Q: Which surface of the target, a TlpA family protein disulfide reductase from Epilithonimonas, does this minibinder cover?

Target: MALLLAYQSYFTQTLDKRDPLLSKLSGKKFSIENLKDENSKNFSFENLNGKPVMVNIWFTKCQPCIQELPYLNKLKEKWNSQITFIAITFDNEEDIRKFLINHKFNYLHLNTNYENLERFGIYKYPLNFILDKNGNIKKIYGGIDEDSSANVEKDFEKLL

Starting binder: NIIKELKERAKGNPDQLPPQEAEKILKRLLEKGKITEEEKEEEAKKGLLINEEVVEFIEKLLA

A model of the two together, with the target as the first chain:
């Protein structure tokens, strides 16, 4: 029992704790420049209504991003009234529209250019940021699976 | 060493290099004659999936 719990803790640590580049973002305000919505309108996180936020970072050719979609959609279906769900990519609006024809991904879709994501510190895909009501980064996950999805739900409960 | 870094990255959940980073690795394969210029350009647009199998394959091609 104790050895199993230690093993799971080591391999299930979030990236904000075990990744040297992403740990630098822990506790900071989530701030990516020049976000645009599906109508090419500027978007600002300051206009959000004080709910915790889940931000998914992805792109249309990213296979592990596609693999996690069932878990991402299930999280939104369960928590939509309490958590704001946002997806950010460096792909343009047309690429996103084409992707959504063949894939269910019912998040708020924003885009920006690759350089803005890189400047913020995004270097791997997918990433999943859990933000508190003030927009501060509390947890960073890689791809979402069954185990990490359960941990994300616990994070939501703590942040409400 | 890029291969060492990719091996460590591959131990976690699969992720994918965006096109800009994938191109750097694919350019090395081109220089070693393992892929064509057209293959480099086409594959770079997709980015490069990083898991243990892919990294082992790249390592063998670059050796």
């Amino acid at each position: 029992m104790a050895l199993l719990l230690a093993y799971q803790s080591y391999f299930t640590q979030t990236l904000d704790k075990r990744d040297p580049l992403l740990s630098k973002l822990s506790g900071k305000k989530f701030s990516i420049e020049n976000l645009k919505d599906e109508n090419s309108k500027n978007f600002s996180f300051e206009n959000l209504n004080g709910k915790p936020v889940m931000v998914n970072i992805w792109f249309t050719k990213c296979q592990p991003c596609i693999q996690e979609l069932p878990y991402l959609n299930k999280l939104k279906e369960k928590w939509n009234s309490q958590i704001t769900f946002i997806a950010i990519t460096f792909d343009n609006e047309e690429d996103i529209r084409k992707f959504l024809i063949n894939h269910k991904f019912n998040y708020l879709h924003l885009n920006t250019n690759y350089e803005n994501l890189e400047r913020f510190g995004i270097y791997k895909y997918p990433l999943n940021f859990i933000l508190d009501k003030n927009g501060n980064i509390k947890k960073i996950y890689g791809g979402i699976d069954e185990d990490s999805s359960a941990n994300v739900e616990k994070d939501f409960e703590k942040l409400l | 060493n890029i291969i060492k870094e990719l091996k460590e990255r591959a131990k976690g959940n699969p992720d994918q290099l965006p096109p800009q980073e994938a191109e750097k690795i694919l350019k090395r394969l081109l220089e070693k004659g393992k892929i064509t210029e057209e293959e480099k350009e086409e594959e770079a647009k997709k980015g490069l999936l990083i898991n243990e199998e892919v990294v082992e394959f790249i390592e063998k091609l670059l050796a």

A: It covers a patch of loops and helices that includes target F59, K61 to P64, F90, Y114 and Y123 to Y125. Most contacts come from binder residues 13 to 21. All structures and binding effects here are computed rather than measured, so they may be mistaken.

Q: Taking this design as the baseline, what does P14M do?

A: Binder P14 lies in a loop against target P64. The substitution is predicted to be deleterious. The variant has no reliable placement on the target, perhaps because the loop needs proline's rigidity.

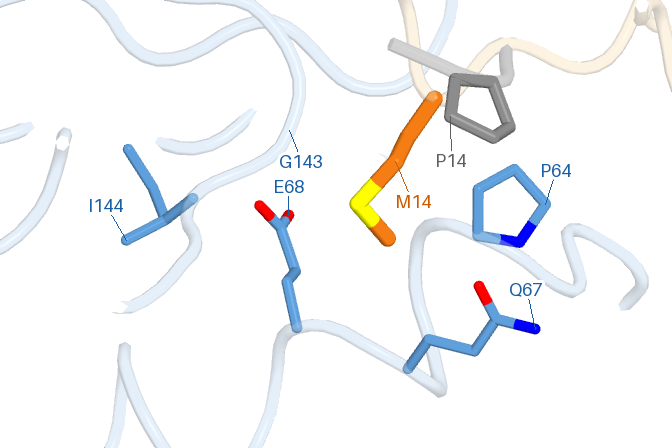
P14M with target P64, Q67, E68, G143 and I144; close-ups show the old side chain in gray, the new in orange and target residues in blue. In every panel, a dashed line is a polar contact in that particular model; the discussion ignores those that don't recur across predictions.

Q: What about Q20N?

A: Binder Q20, in helix 2, rests on target Y114. This variant is inferior by the score, and its binding mode is uncertain. Asparagine keeps the amide but is one carbon shorter, so it may reach the tyrosine less well.

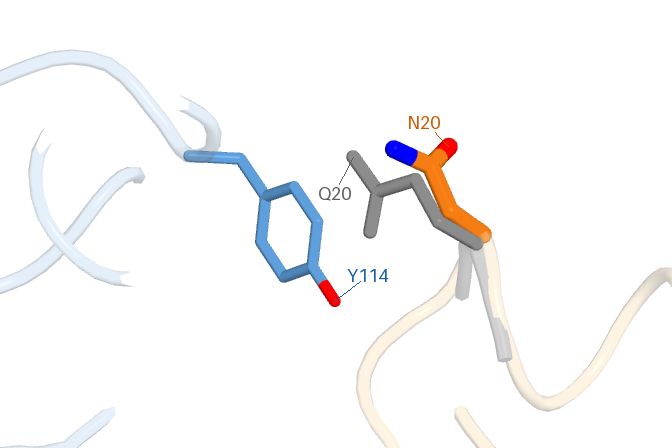
Q20N beside target Y114.

Q: How does Q16N+E21F fare?

A: Binder Q16, in strand 1, fits against target F59, C62 and P64, hydrogen-bonds to the backbone of K61 and Q63, and pairs its own backbone with that of Y125. Binder E21 sits near the like-charged target E118. The pair is predicted to diminish binding greatly, and no dependable pose emerges. A shorter amide could miss those hydrogen bonds, but either substitution might be responsible.

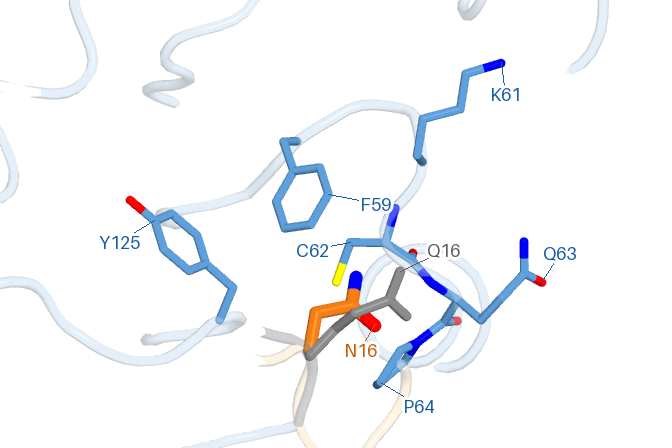
Q16N laid onto the baseline pose, with target F59, K61 to P64 and Y125.

Q: And Q20H?

A: Replacing the glutamine that lies on target Y114 is predicted to be neutral. Histidine keeps that contact, so a ring seems an adequate stand-in. Elsewhere, binder D15 stops packing against target K124, and binder R9 no longer sits close to that lysine's like charge.

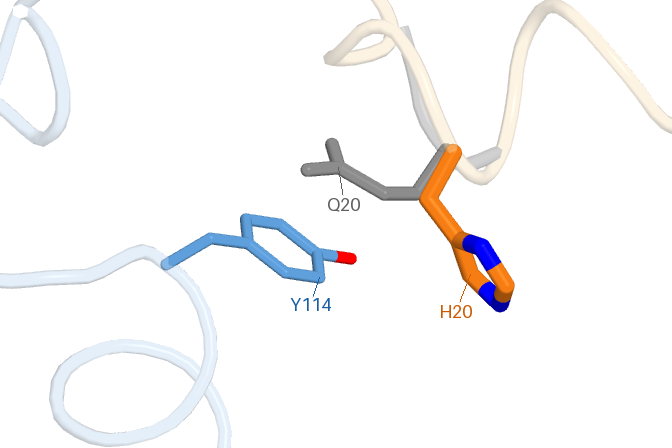
Q20H beside target Y114.

Q: What happens with P14W?

A: The binder again gives up the proline touching target P64, and the result is inferior by the score. Its position on the target is unresolved. Methionine and tryptophan both fall short, which suggests that extra hydrophobic surface cannot replace proline's compact shape and backbone restraint.

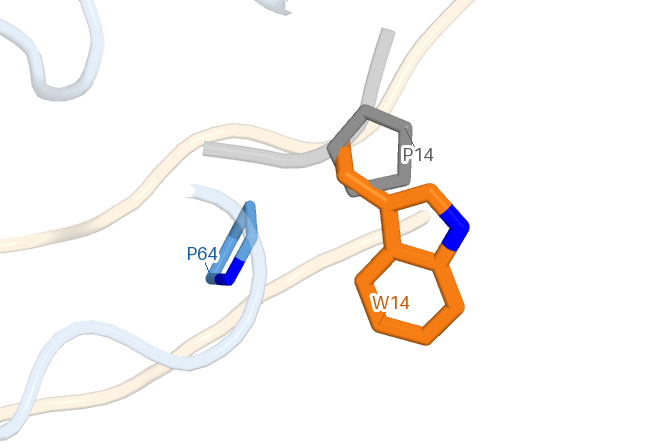
P14W laid onto the baseline pose, with target P64.

Q: What is the effect of D15Y+Q20S?

A: Binder D15 lies against target K124 and forms a salt bridge with it, while binder Q20 contacts target Y114. Together the substitutions are predicted to be strongly deleterious, with no trustworthy pose. Tyrosine might crowd the strand, or serine might be too short for Y114; this variant cannot separate the two.

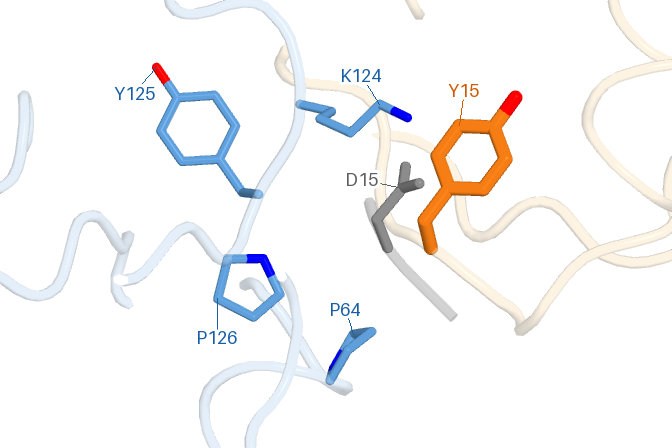
D15Y with target P64, K124, Y125 and P126.

Q: How about Q16L?

A: Binder Q16 both packs among target F59, C62 and P64 and hydrogen-bonds to the nearby backbone. Leucine is far inferior by the score, and the model cannot place the variant with confidence. Though similar in size, leucine has no amide, so it would probably leave the backbone groups of target K61 and Q63 without a partner.

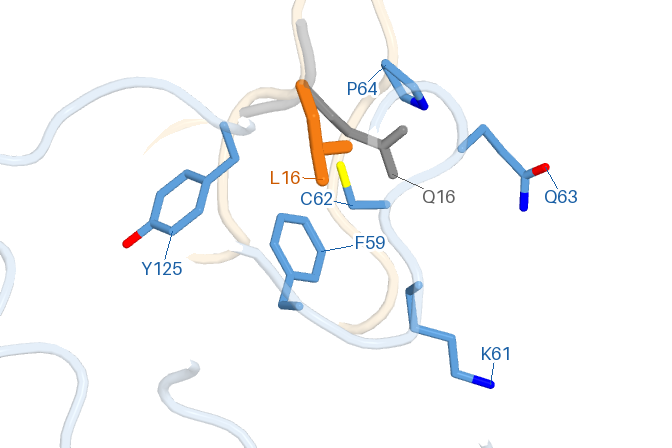
Q16L laid onto the baseline pose, with target F59, K61 to P64 and Y125.

Q: What does P18L change?

A: Binder P18, in the loop just before helix 2, nestles against target F90, Y114 and Y125. Leucine is predicted to diminish binding sharply. No clear binding mode remains. Proline's small ring probably suits this aromatic cluster while also fixing the backbone where the helix begins.

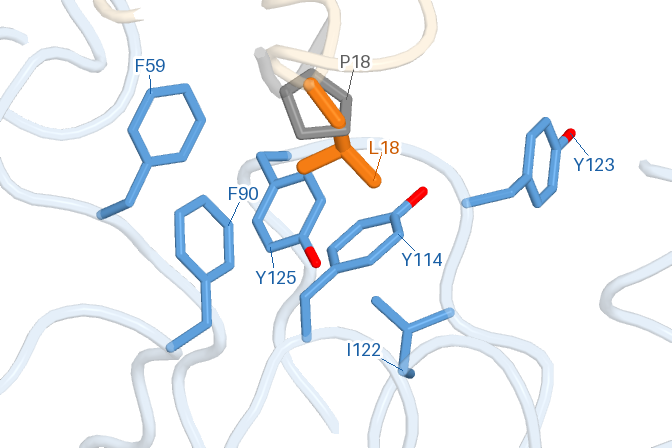
P18L laid onto the baseline pose, with target F59, F90, Y114, I122, Y123 and Y125.

Q: And Q16W?

A: This replaces the binder glutamine that bonds to the backbone of target K61 and Q63, and it is predicted to be highly deleterious. The pose becomes unreliable. Tryptophan is probably too bulky for the site and, like leucine, cannot reproduce the amide's hydrogen bonds.

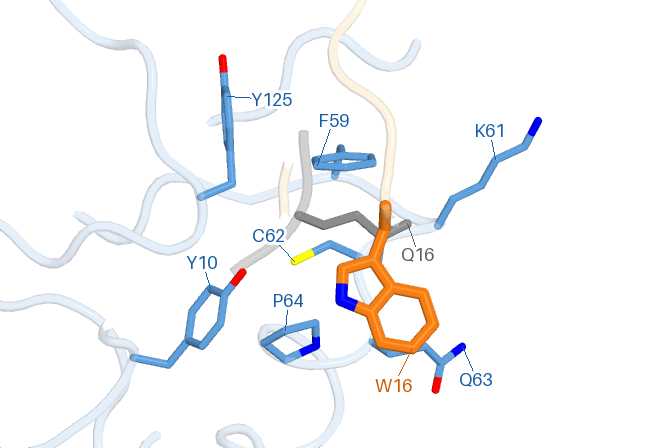
Q16W with target Y10, F59, K61 to P64 and Y125.

Q: What comes of P18K?

A: Lysine takes the place of the proline among target F90, Y114 and Y125. By the score the variant is much inferior, and it finds no settled orientation. Besides loosening the backbone, lysine would bring a charge into a largely nonpolar site, which is likely to be costly.

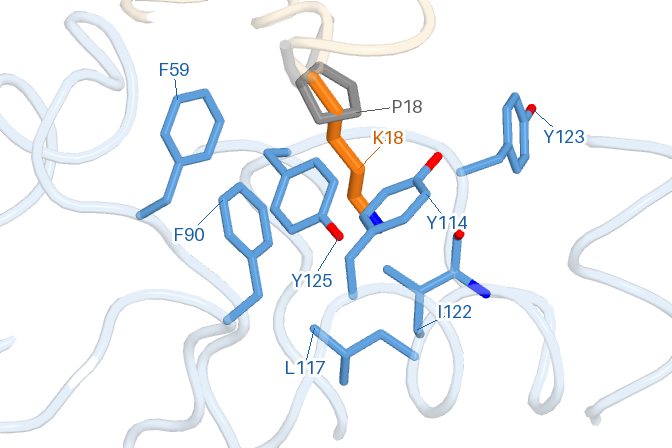
P18K laid onto the baseline pose, with target F59, F90, Y114, L117, I122, Y123 and Y125.

Q: What about E59K?

A: Binder E59, in helix 4, has no consistent contact with the target. The substitution is predicted to boost binding greatly and enters the baseline. The binder shifts, with K59 only grazing target D16. Binder L17 now meets target K124, binder K24 forms a salt bridge with target E118, and binder I25 reaches target L15. Binder R9 loses both its hydrogen bond to the target Y123 backbone and its proximity to K124. Reversing the charge near an aspartate may favor this new seating, since the faint direct contact hardly explains so large a gain.

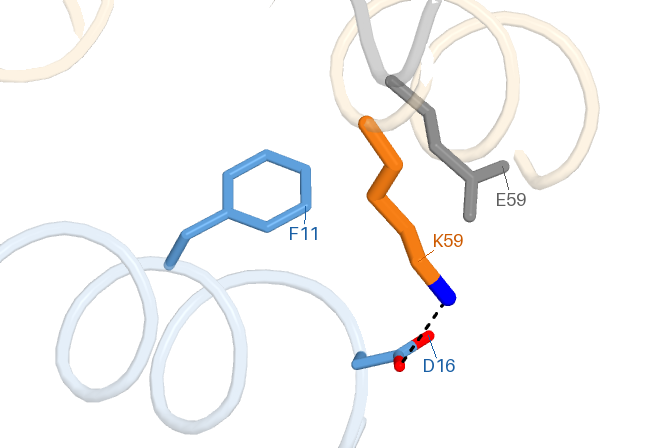
E59K with target F11 and D16, the old binder laid onto the new pose.

Q: How does P18Y compare with that baseline?

A: Binder P18 now touches target F59 as well as F90, Y114 and Y125. Tyrosine is predicted to be severely deleterious, leaving the pose in doubt. Aliphatic, charged and aromatic replacements all fare badly, so the site seems to depend on proline's size and geometry.

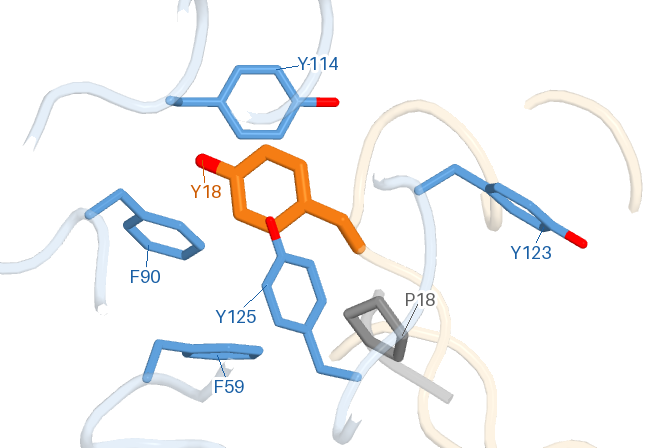
P18Y with target F59, F90, Y114, Y123 and Y125.

Q: What does K46G do?

A: Binder K46, in a loop, only brushes target F59 and K61. Glycine is predicted to diminish binding substantially, and the variant cannot be placed reliably. Such light contacts do not explain the loss; glycine may make the loop too flexible.

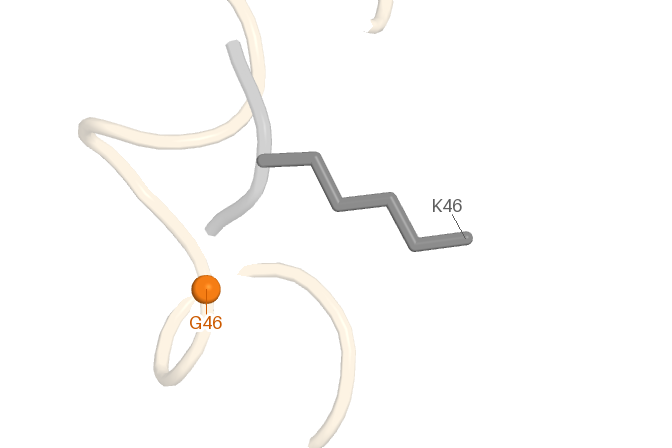
K46G laid onto the baseline pose, with no target residue near enough to draw.

Q: And D15S?

A: Binder D15 has both packing and a salt bridge with target K124. Serine is superior by the score and joins the baseline. It still lies against K124, without the charge pair. Binder E21 gains a salt bridge with target R18, while three binder contacts lapse: P19 with target F59, K24 with E118 and I25 with L15. A small residue may let the strand settle more comfortably, though this mixed exchange offers no clear explanation.

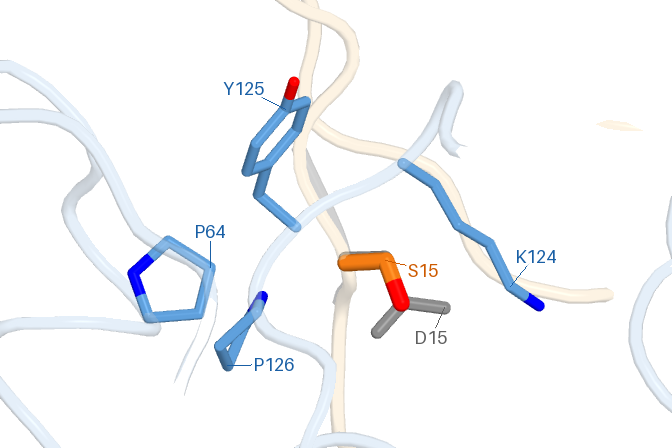
D15S with target P64, K124, Y125 and P126.

Q: What is the result of I25V+K46N?

A: In this baseline, binder I25 in helix 2 rests on target F11, and binder K46 skims target F59 and K61. The pair is predicted to be beneficial, and both substitutions are carried forward. V25 only lightly touches target L15, while N46 packs against target K61. Binder P19 regains target F59, and binder K24 regains its salt bridge with E118. Asparagine may remove repulsion between two lysines without glycine's floppiness, but neither substitution can be credited alone.

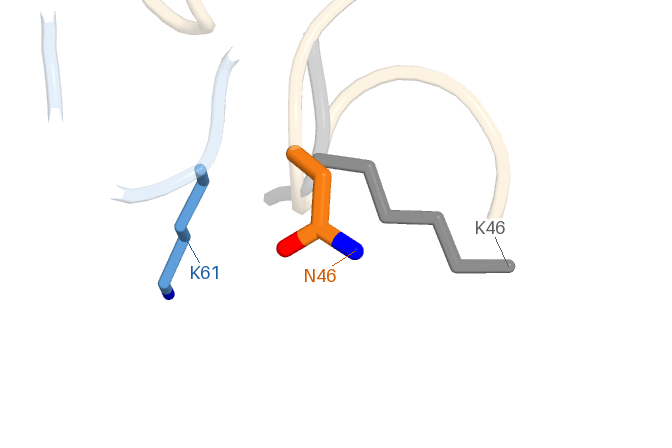
K46N beside target K61.

Q: How does Q20Y fare?

A: Binder Q20 still lies on target Y114, and tyrosine there is about level with the baseline by the score, so glutamine stays. Y20 keeps the same contact. Taken with histidine and asparagine, this suggests that the position needs enough reach but gains little from a ring.

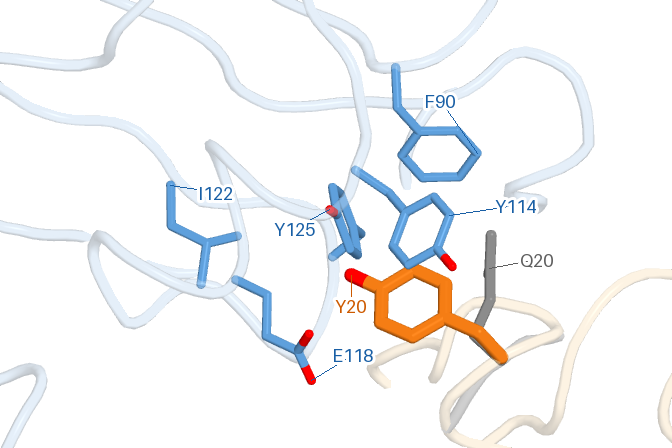
Q20Y with target F90, Y114, E118, I122 and Y125.

Q: What about L49R+L62M?

A: Binder L49, in strand 2, contacts target P64, and binder L62, in helix 4, contacts target F11. The combination is predicted to diminish binding markedly. R49 lies against target Q63 instead, M62 has no lasting target contact, and binder V55 comes away from target L15. Losing hydrophobic packing in two regions is the likely cause, though each substitution's share is unknown.

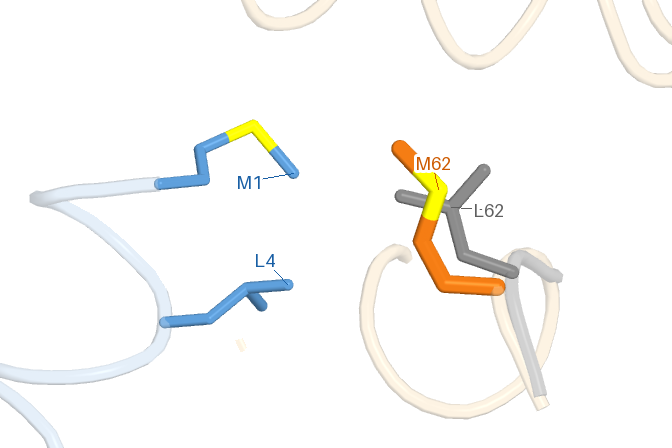
L62M with target M1 and L4, the old binder laid onto the new pose.

Q: And K59R?

A: In the current baseline, binder K59 lies along target F11 and forms a salt bridge with target D16. Arginine is predicted to be very deleterious, with no convincing pose. The charge is unchanged, so shape may matter: the broad guanidinium group may not fit where lysine's slender chain does.

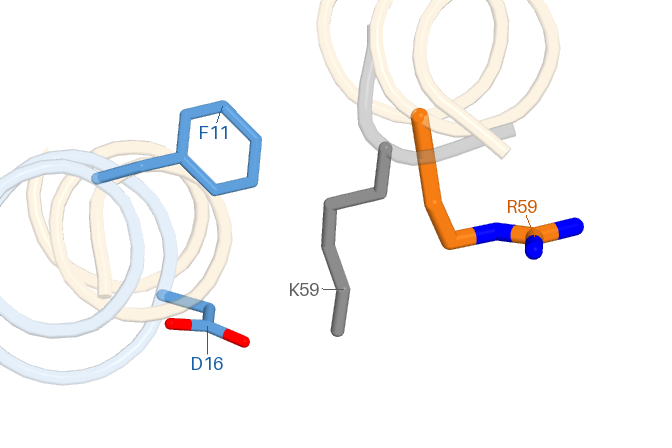
K59R laid onto the baseline pose, with target F11 and D16.

Q: Which design is best overall?

A: The one carrying D15S+I25V+K46N+E59K. It is far superior to the start by the score, and its interface is predicted with confidence.

Final binder: NIIKELKERAKGNPSQLPPQEAEKVLKRLLEKGKITEEEKEEEAKNGLLINEEVVEFIKKLLA

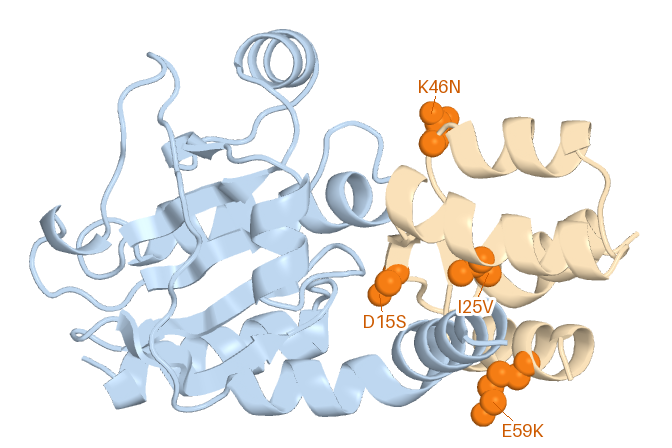
The final complex, with the target in pale blue, the binder in pale orange and side chains that differ from the start as orange spheres.

Q: What does this target want from a binder?

A: The predictions favor two anchors: glutamine at binder position 16, bonding to the backbone of target K61 and Q63, and proline at 18, among target F59, F90, Y114 and Y125. They also favor proline at 14, serine over aspartate at 15, and glutamine, histidine or tyrosine at 20 to reach target Y114.

A second patch, around target F11, L15 and D16, is best served by lysine at binder 59, with hydrophobic V55, I58 and L62 alongside. Binder L49 covers target P64, and binder E21 and K24 pair with target R18 and E118. Valine at 25 and asparagine at 46 are supported only as a pair.

The predictions argue against replacing either anchor, large hydrophobic residues at 14, asparagine at 20, glycine at 46, glutamate or arginine at 59, and exchanging the leucines at 49 and 62 together for arginine and methionine.